# Minibinder replacements against an ASCH domain protein

The target was the ASCH domain-containing protein from Archaeoglobus profundus.

Target sequence: MRFRSLRAVSQLMRKGVVATMRNGKYHDLIGREIVIRDSRNIVFAKARVIAVFENLKVFRKLLWKYSGFESLEAWEEKARELNMGRLPKYIVLLKLTEKLKTDPLCGFESAKELLKHTV

Starting binder: NSSEEEERRRRIRAKQAKLLIEFFKEEDDEDEKELIIELIELLIGLLAVDLKKSGVSRKEMKKILDEIAKDAPEEVKEYIDELIEELQ

Predicted starting complex, target first:
């Protein structure tokens, strides 16, 4: 599973859990460990698929707190931006199981902090 | 077979509920525990509606849901009883 958002990567690496919107069907992977890749397609972690939810508002209102975004609206906006104006079909809940050698945040505590130091 | 796909879907949903209960036990933050309980109850509610649509009896539904939630907090167990009564 590839992450393009540094906010989502920061959420996973700092809190050990992330919710991510996906069109892919991860239902058969529930309970299994998957490799997590950054925007350069480099593996940086392993995580277990805890649950896959239909992308209903009732689930988004709870799960946005695991998204790495400041609000439900910010999470929805980013997801639409990455998905041709539509929300993806599913929400996948992942729990961090292993950190690998690569640090996708370059030692910063958050994606927001990282962006402050990038010119 | 439609019956096999339906049974597989139920097994997946049951597995998710059990994993969320384990996630709840591993979490120390009370606000996050509350959030996880809400997720568990929403998932159990969807499973119960699906079981009712499949013609599962009230007694058998209670047996299935109680097994899934055997290690869950008392709040979830109470919710199951209320849910089964409402799905009359």
């Amino acid at each position: 599973m590839r992450f393009r958002s540094l906010r989502a990567v920061s959420q996973l690496m700092r809190k050990g859990v992330v919710a991510t919107m996906r069109n892919g069907k991860y239902h058969d992977l529930i309970g299994r460990e998957i490799v997590i890749r950054d925007s350069r397609n480099i593996v940086f972690a392993k995580a277990r698929v805890i649950a896959v939810f239909e992308n209903l508002k009732v689930f988004r209102k709870l799960l946005w707190k695991y998204s790495g975004f400041e609000s439900l609206e910010a999470w929805e906006e980013k997801a639409r931006e990455l998905n041709m104006g539509r929300l993806p079909k599913y929400i996948v809940l992942l729990k961090l199981t292993e950190k690998l050698k690569t640090d996708p945040l370059c030692g910063f505590e958050s994606a927001k902090e990282l962006l402050k130091h990038t010119v | 077979n439609s019956s096999e796909e339906e049974e597989r879907r139920r097994r997946i949903r049951a597995k998710q509920a059990k994993l969320l209960i384990e996630f709840f036990k591993e979490e120390d933050d009370e606000d996050e525990k509350e959030l996880i309980i809400e997720l568990i109850e929403l998932l159990i509610g969807l499973l119960a509606v699906d079981l009712k649509k499949s013609g599962v009896s009230r007694k058998e539904m209670k047996k299935i849901l109680d097994e899934i939630a055997k290690d869950a907090p008392e709040e979830v167990k109470e919710y199951i009883d209320e849910l089964i009564e409402e799905l009359q």

All structures and binding changes were computed by a model assessing predicted interfaces, and none was measured.

## Lys25→Asn + Leu42→Met

The binder's Lys25, in helix 1, had no stable target contact, while Leu42, in helix 2, rested on the target's Val58 and Phe59. The predicted effect was positive, and this variant became the working design. Asn25 stayed off the interface, and Met42 additionally reached target Leu62. Broader hydrophobic contact may have helped, though neither replacement was tried alone.

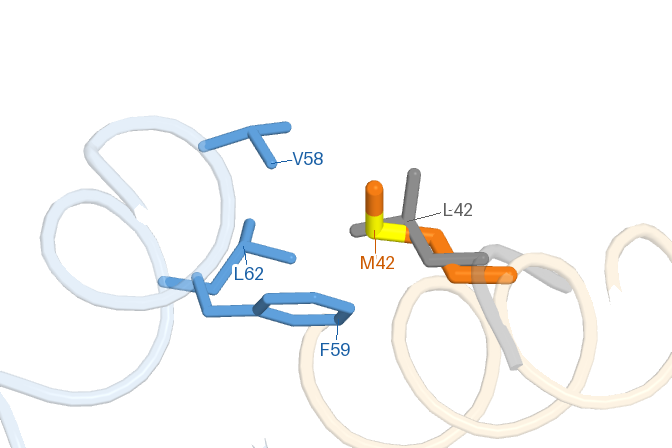
Leu42→Met beside target Val58, Phe59 and Leu62, with the old side chain gray, the new one orange and target residues blue. Each close-up shows one of several predicted models, with close polar atoms joined by dashes; the text counts only contacts that most of the models share.

## Arg8→Asn + Glu26→Ile

In helix 1, Arg8 formed a salt bridge with target Asp28, and Glu26 formed one with target Lys95. The variant ranked far lower and was dropped. The model could not place it reliably on the target. Losing both charge pairs was a plausible cause, but their shares could not be separated.

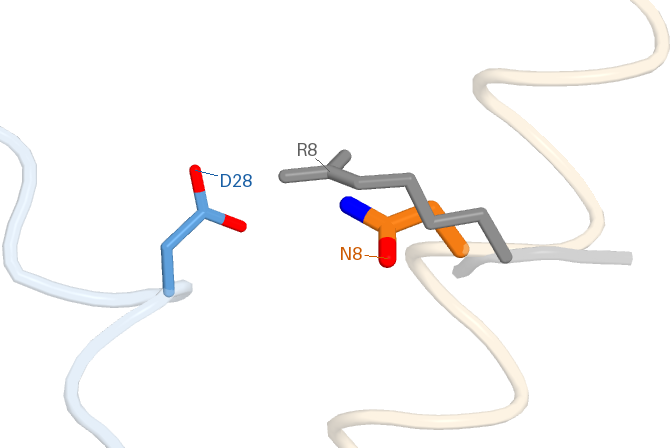
Arg8→Asn near target Asp28, superimposed on the earlier design's pose.

## Phe23→His + Leu35→Met + Leu39→Ala

Phe23 in helix 1 touched target Val17 and Tyr66. In helix 2, Leu35 met target Leu62, Lys65 and Tyr66, and Leu39 met Phe53, Leu62 and Leu63. By the model, this variant was much less likely to bind, and it was discarded. No dependable pose emerged. Polar histidine and small alanine may have left the target's hydrophobic surface poorly covered.

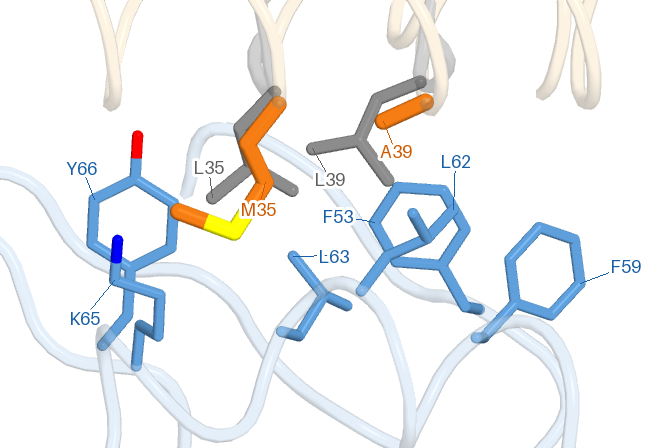
Leu35→Met and Leu39→Ala with target Phe53, Phe59, Leu62, Leu63, Lys65 and Tyr66.

## Phe23→Tyr

This step changed only Phe23, which lay against target Val17 and Tyr66. The replacement was predicted to be deleterious, so phenylalanine stayed. Tyr23 kept Val17 but exchanged Tyr66 for Lys95, and the binder's Leu39 lost target Phe53. The added hydroxyl may have suited this largely nonpolar site poorly and disturbed nearby packing.

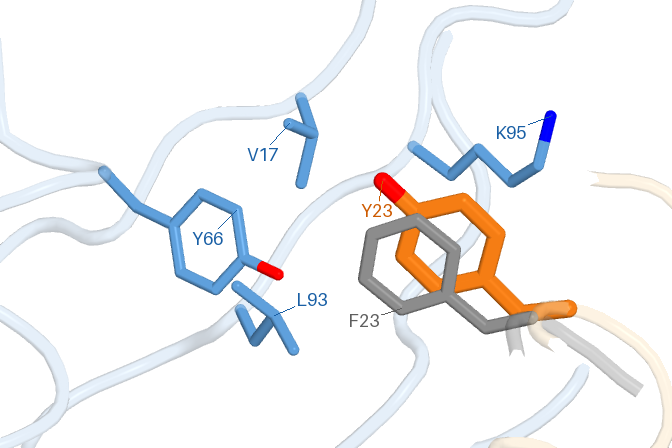
Phe23→Tyr among target Val17, Tyr66, Leu93 and Lys95.

## Leu19→Ser

Leu19, in helix 1, leaned on target Ile30 and Ile50. Serine was expected to enhance affinity and entered the working design. It hydrogen-bonded to the backbone of Ile50. Meanwhile the binder's Leu20 gained target Phe53, Phe23 gained Ile50, and Glu26 paired with Arg48. A small polar side chain probably satisfied the strand's backbone while letting the helix settle against it.

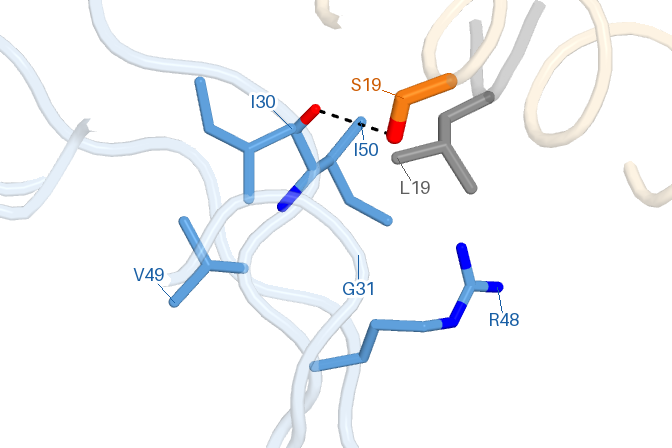
Leu19→Ser with target Ile30, Gly31, Arg48, Val49 and Ile50.

## Leu20→Tyr + Ile36→Leu

Leu20, in helix 1, sat against target Ile50, Ala51 and Phe53, whereas Ile36, in helix 2, only grazed Tyr66. The predicted effect was strongly negative, and the pair was rejected. The binder's placement became uncertain. A bulky tyrosine may have crowded the space that fitted leucine, although a contribution from Leu36 could not be excluded.

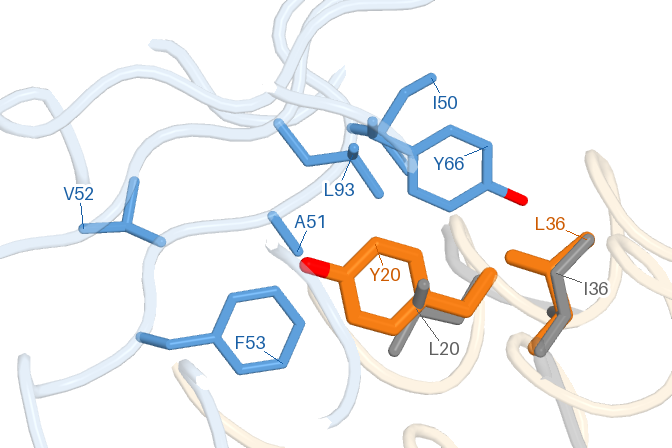
Leu20→Tyr and Ile36→Leu, overlaid on the earlier design's pose, with target Ile50, Ala51, Val52, Phe53, Tyr66 and Leu93.

## Gln16→Ser + Asp31→Glu + Met42→Ala

Gln16, in helix 1, touched target Ile30, Ala51 and Val52 and hydrogen-bonded to the Val52 backbone. In helix 2, Asp31 had no lasting contact, and Met42 covered target Val58, Phe59 and Leu62. The combination ranked higher and was carried forward.

Ser16 retained Ala51 and the hydrogen bond, Glu31 remained uninvolved, and Ala42 kept only Phe59. The binder's Arg9 and Arg13 engaged target Glu54, and Ile12 reached Val52. In exchange, Lys15 lost its hydrogen bond to target Ile30, Leu20 lost Ile50, and Phe23 lost Val17. Smaller side chains may have allowed the helices to reseat, but no single replacement could be credited.

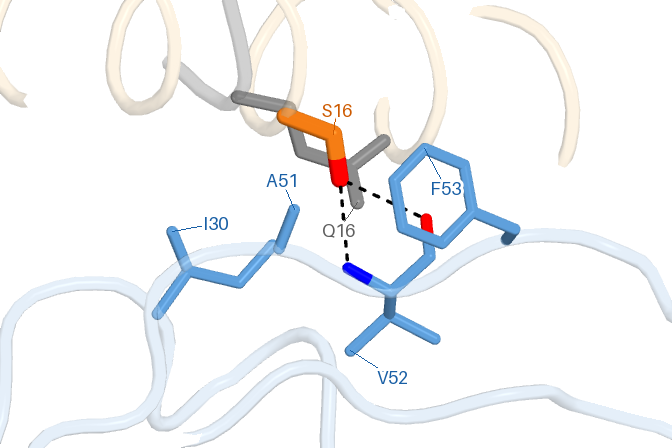
Gln16→Ser beside target Ile30, Ala51, Val52 and Phe53.

## Glu32→Ile

Glu32, early in helix 2, brushed target Val17 and Tyr66. Isoleucine was predicted to be beneficial and joined the working design. Its contact with those residues was just as faint, though the binder's Leu35 gained target Leu63. Removing a charge beside a hydrophobic patch may have helped, but the contacts offered little explanation.

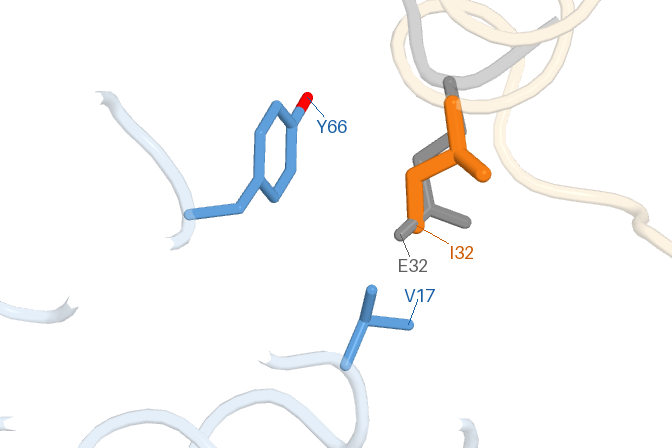
Glu32→Ile near target Val17 and Tyr66.

## Arg13→His

Arg13, in helix 1, held a salt bridge to target Glu54. Histidine was expected to reduce affinity and was not kept. It made only marginal contact with Glu54, presumably because a shorter, mostly uncharged side chain could not sustain the ion pair.

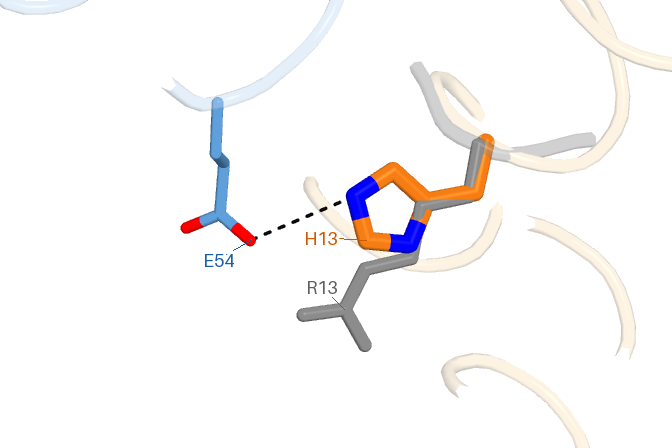
Arg13→His beside target Glu54.

## Arg9→Phe + Phe23→Met + Leu46→Gly

Arg9, in helix 1, lay against target Glu54 and formed a salt bridge with it. Phe23 touched target Ile50 and Lys95, and Leu46, in helix 2, touched Phe59. The variant ranked lower, leaving the working design unchanged. Met23 preserved its partners, but Phe9 merely skimmed target Tyr90 and Gly46 lost contact. The missing salt bridge, the lost Phe59 packing or glycine's weak helix propensity could each have contributed.

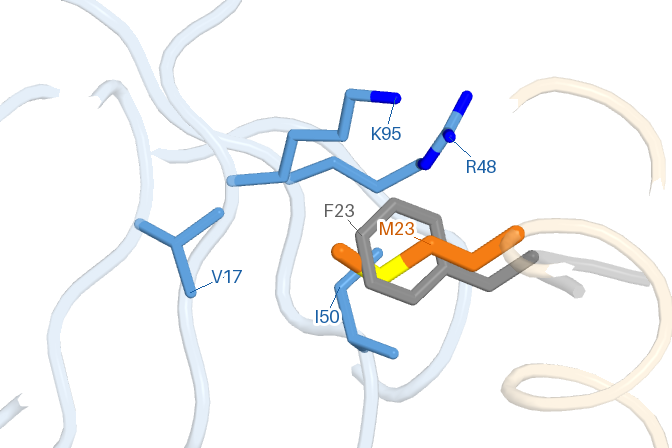
Phe23→Met with target Val17, Arg48, Ile50 and Lys95.

## Arg11→Lys

Arg11, in helix 1, had no consistent partner on the target. The replacement was predicted to be neutral, and arginine remained. Lysine found no partner either, as might be expected of a charge-preserving swap outside the interface.

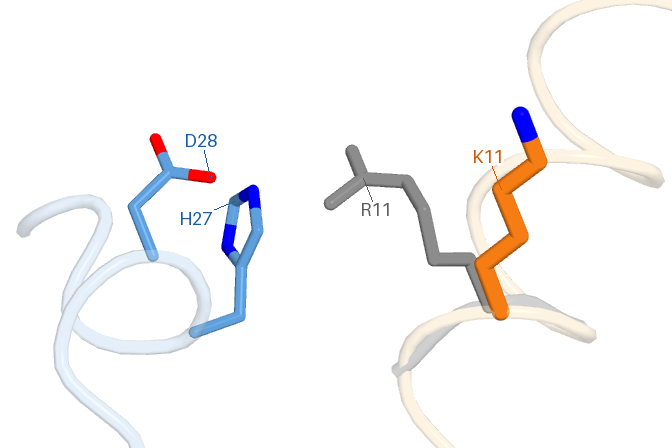
Arg11→Lys with target His27 and Asp28.

## Glu5→Arg

Glu5, near the start of helix 1, made no persistent target contact. The variant ranked about level with the working design and was not adopted. Arg5 also stayed clear of the target, which probably explained why reversing the charge mattered little.

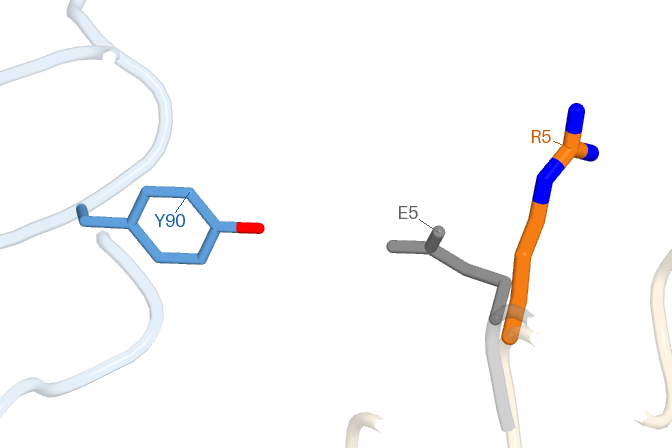
Glu5→Arg with target Tyr90.

## Glu5→Val + Leu43→Gln

Glu5 lay outside the interface, while Leu43, in helix 2, contacted target Phe53 and Phe59. The model judged the variant less likely to bind, and it was set aside. Val5 made no stable contact, Gln43 kept only Phe53, and the binder's Ile12 lost target Val52. A polar amide against the aromatic patch seemed the likelier cause, though valine was not tried alone.

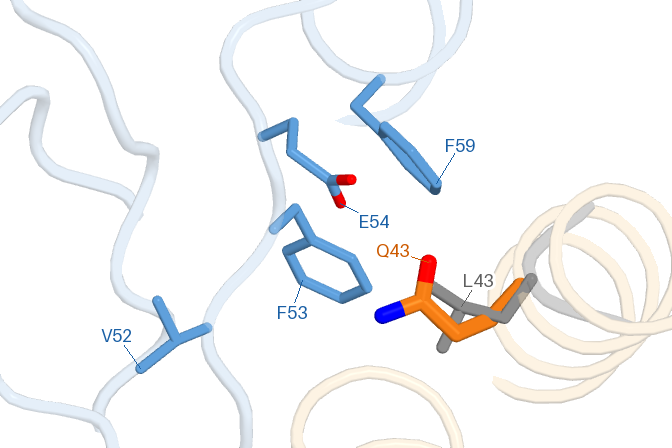
Leu43→Gln with target Val52, Phe53, Glu54 and Phe59.

## Arg8→Glu + Lys15→Ala + Glu38→Asn

Arg8 now sat near the like-charged target Lys25. Lys15, also in helix 1, touched target Ile30 and hydrogen-bonded to the His27 backbone, and Glu38, in helix 2, rested on Leu62. The predicted effect was negligible, so none was retained. Glu8 hydrogen-bonded to His27, Ala15 scarcely reached Ile30, and Asn38 kept Leu62. Gains and losses may have cancelled, or all been small.

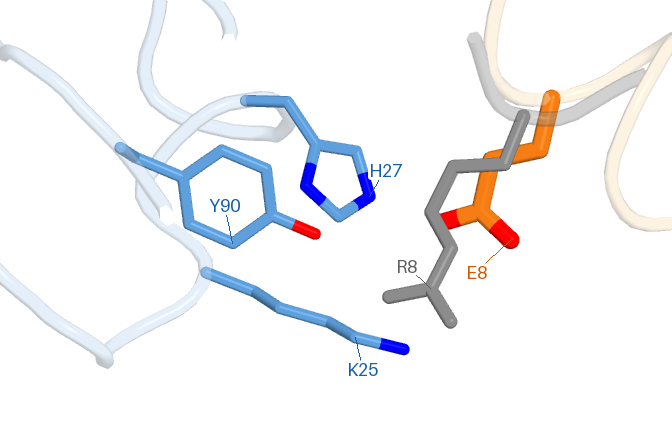
Arg8→Glu, from the combined variant, with target Lys25, His27 and Tyr90.

## Arg8→Glu

Here Arg8, close to target Lys25, was replaced alone. This too was predicted to be neutral and was left out. Glu8 only brushed target His27. The apparent repulsion from Lys25 therefore seemed to cost little, and the previous step's other replacements probably had little net effect.

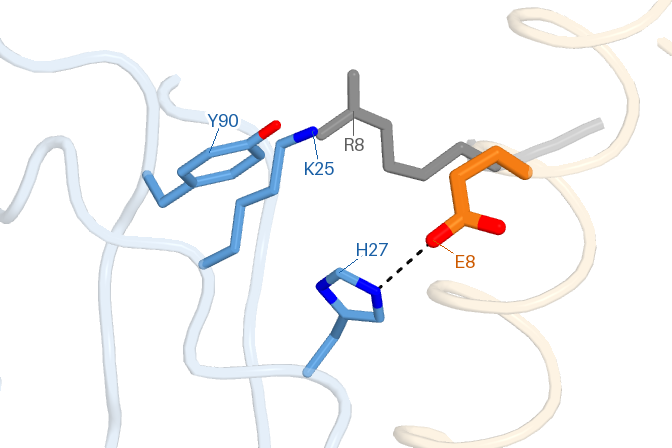
Arg8→Glu alone, with target Lys25, His27 and Tyr90.

## Arg11→His + Ser19→Arg

Arg11 had no regular target contact, while Ser19 hydrogen-bonded to the backbone of target Ile50. The pair was expected to reduce affinity sharply and was rejected. His11 stayed unengaged, and Arg19 lost the hydrogen bond, lying instead against target Ile30 and Gly31. The binder's Leu46 gained target Leu56, but Ile12 lost Val52. Since serine had also outranked leucine, bulk at position 19 was the probable cause, though it was not isolated here.

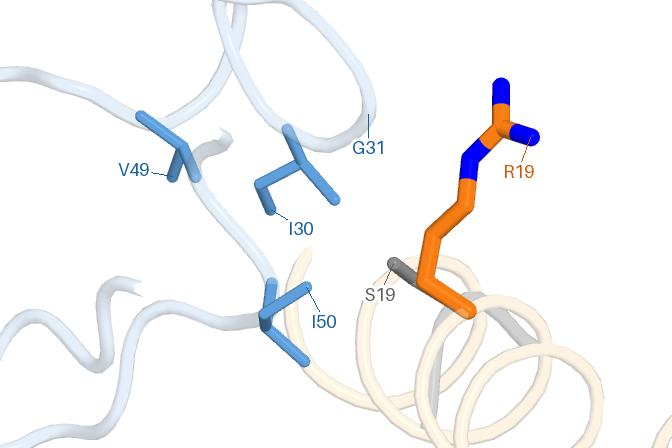
Ser19→Arg with target Ile30, Gly31, Val49 and Ile50.

## Final design

The best design was the one obtained with Glu32→Ile. It carried Gln16→Ser + Leu19→Ser + Lys25→Asn + Asp31→Glu + Glu32→Ile + Leu42→Ala relative to the start, ranked far higher, and had a confidently predicted interface.

Final binder: NSSEEEERRRRIRAKSAKSLIEFFNEEDDEEIKELIIELIEALIGLLAVDLKKSGVSRKEMKKILDEIAKDAPEEVKEYIDELIEELQ

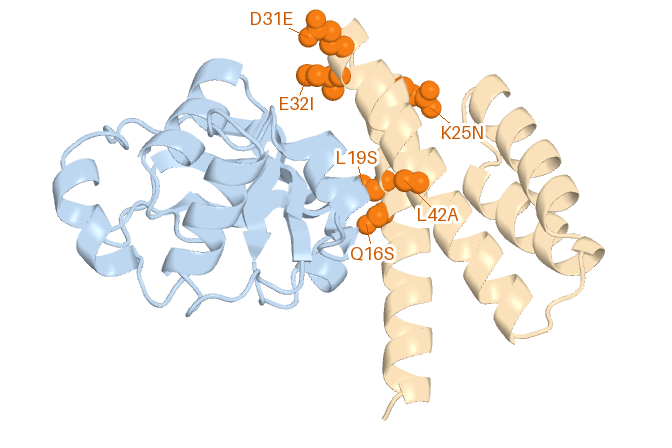
The final complex, with the target pale blue, the binder pale orange and side chains differing from the start as orange spheres.

## What the predictions favored

Along helix 1, the predictions favored small polar residues that hydrogen-bonded to the target's backbone: Ser19 to Ile50 and, with less direct evidence, Ser16 to Val52. Nonpolar Ile12, Leu20 and Phe23 packed around them. Charge pairs flanked this region, with binder Arg9 and Arg13 facing target Glu54, and binder Glu26 and Glu27 facing Arg48 and Lys95, respectively.

On helix 2, they favored leucines at 35, 39, 43 and 46 over the target's Phe53, Phe59, Leu62, Leu63 and Tyr66, with isoleucine at 32. Alanine sufficed at 42, and binder positions 5, 8 and 11 tolerated the charged substitutions tried singly.

The clearest things to avoid were a large side chain at 19, tyrosine at 23 and histidine at 13. Combined replacements also argued, less conclusively, against enlarging Leu20, shrinking Leu39 or Leu46, making position 43 polar, or removing several salt bridges at once.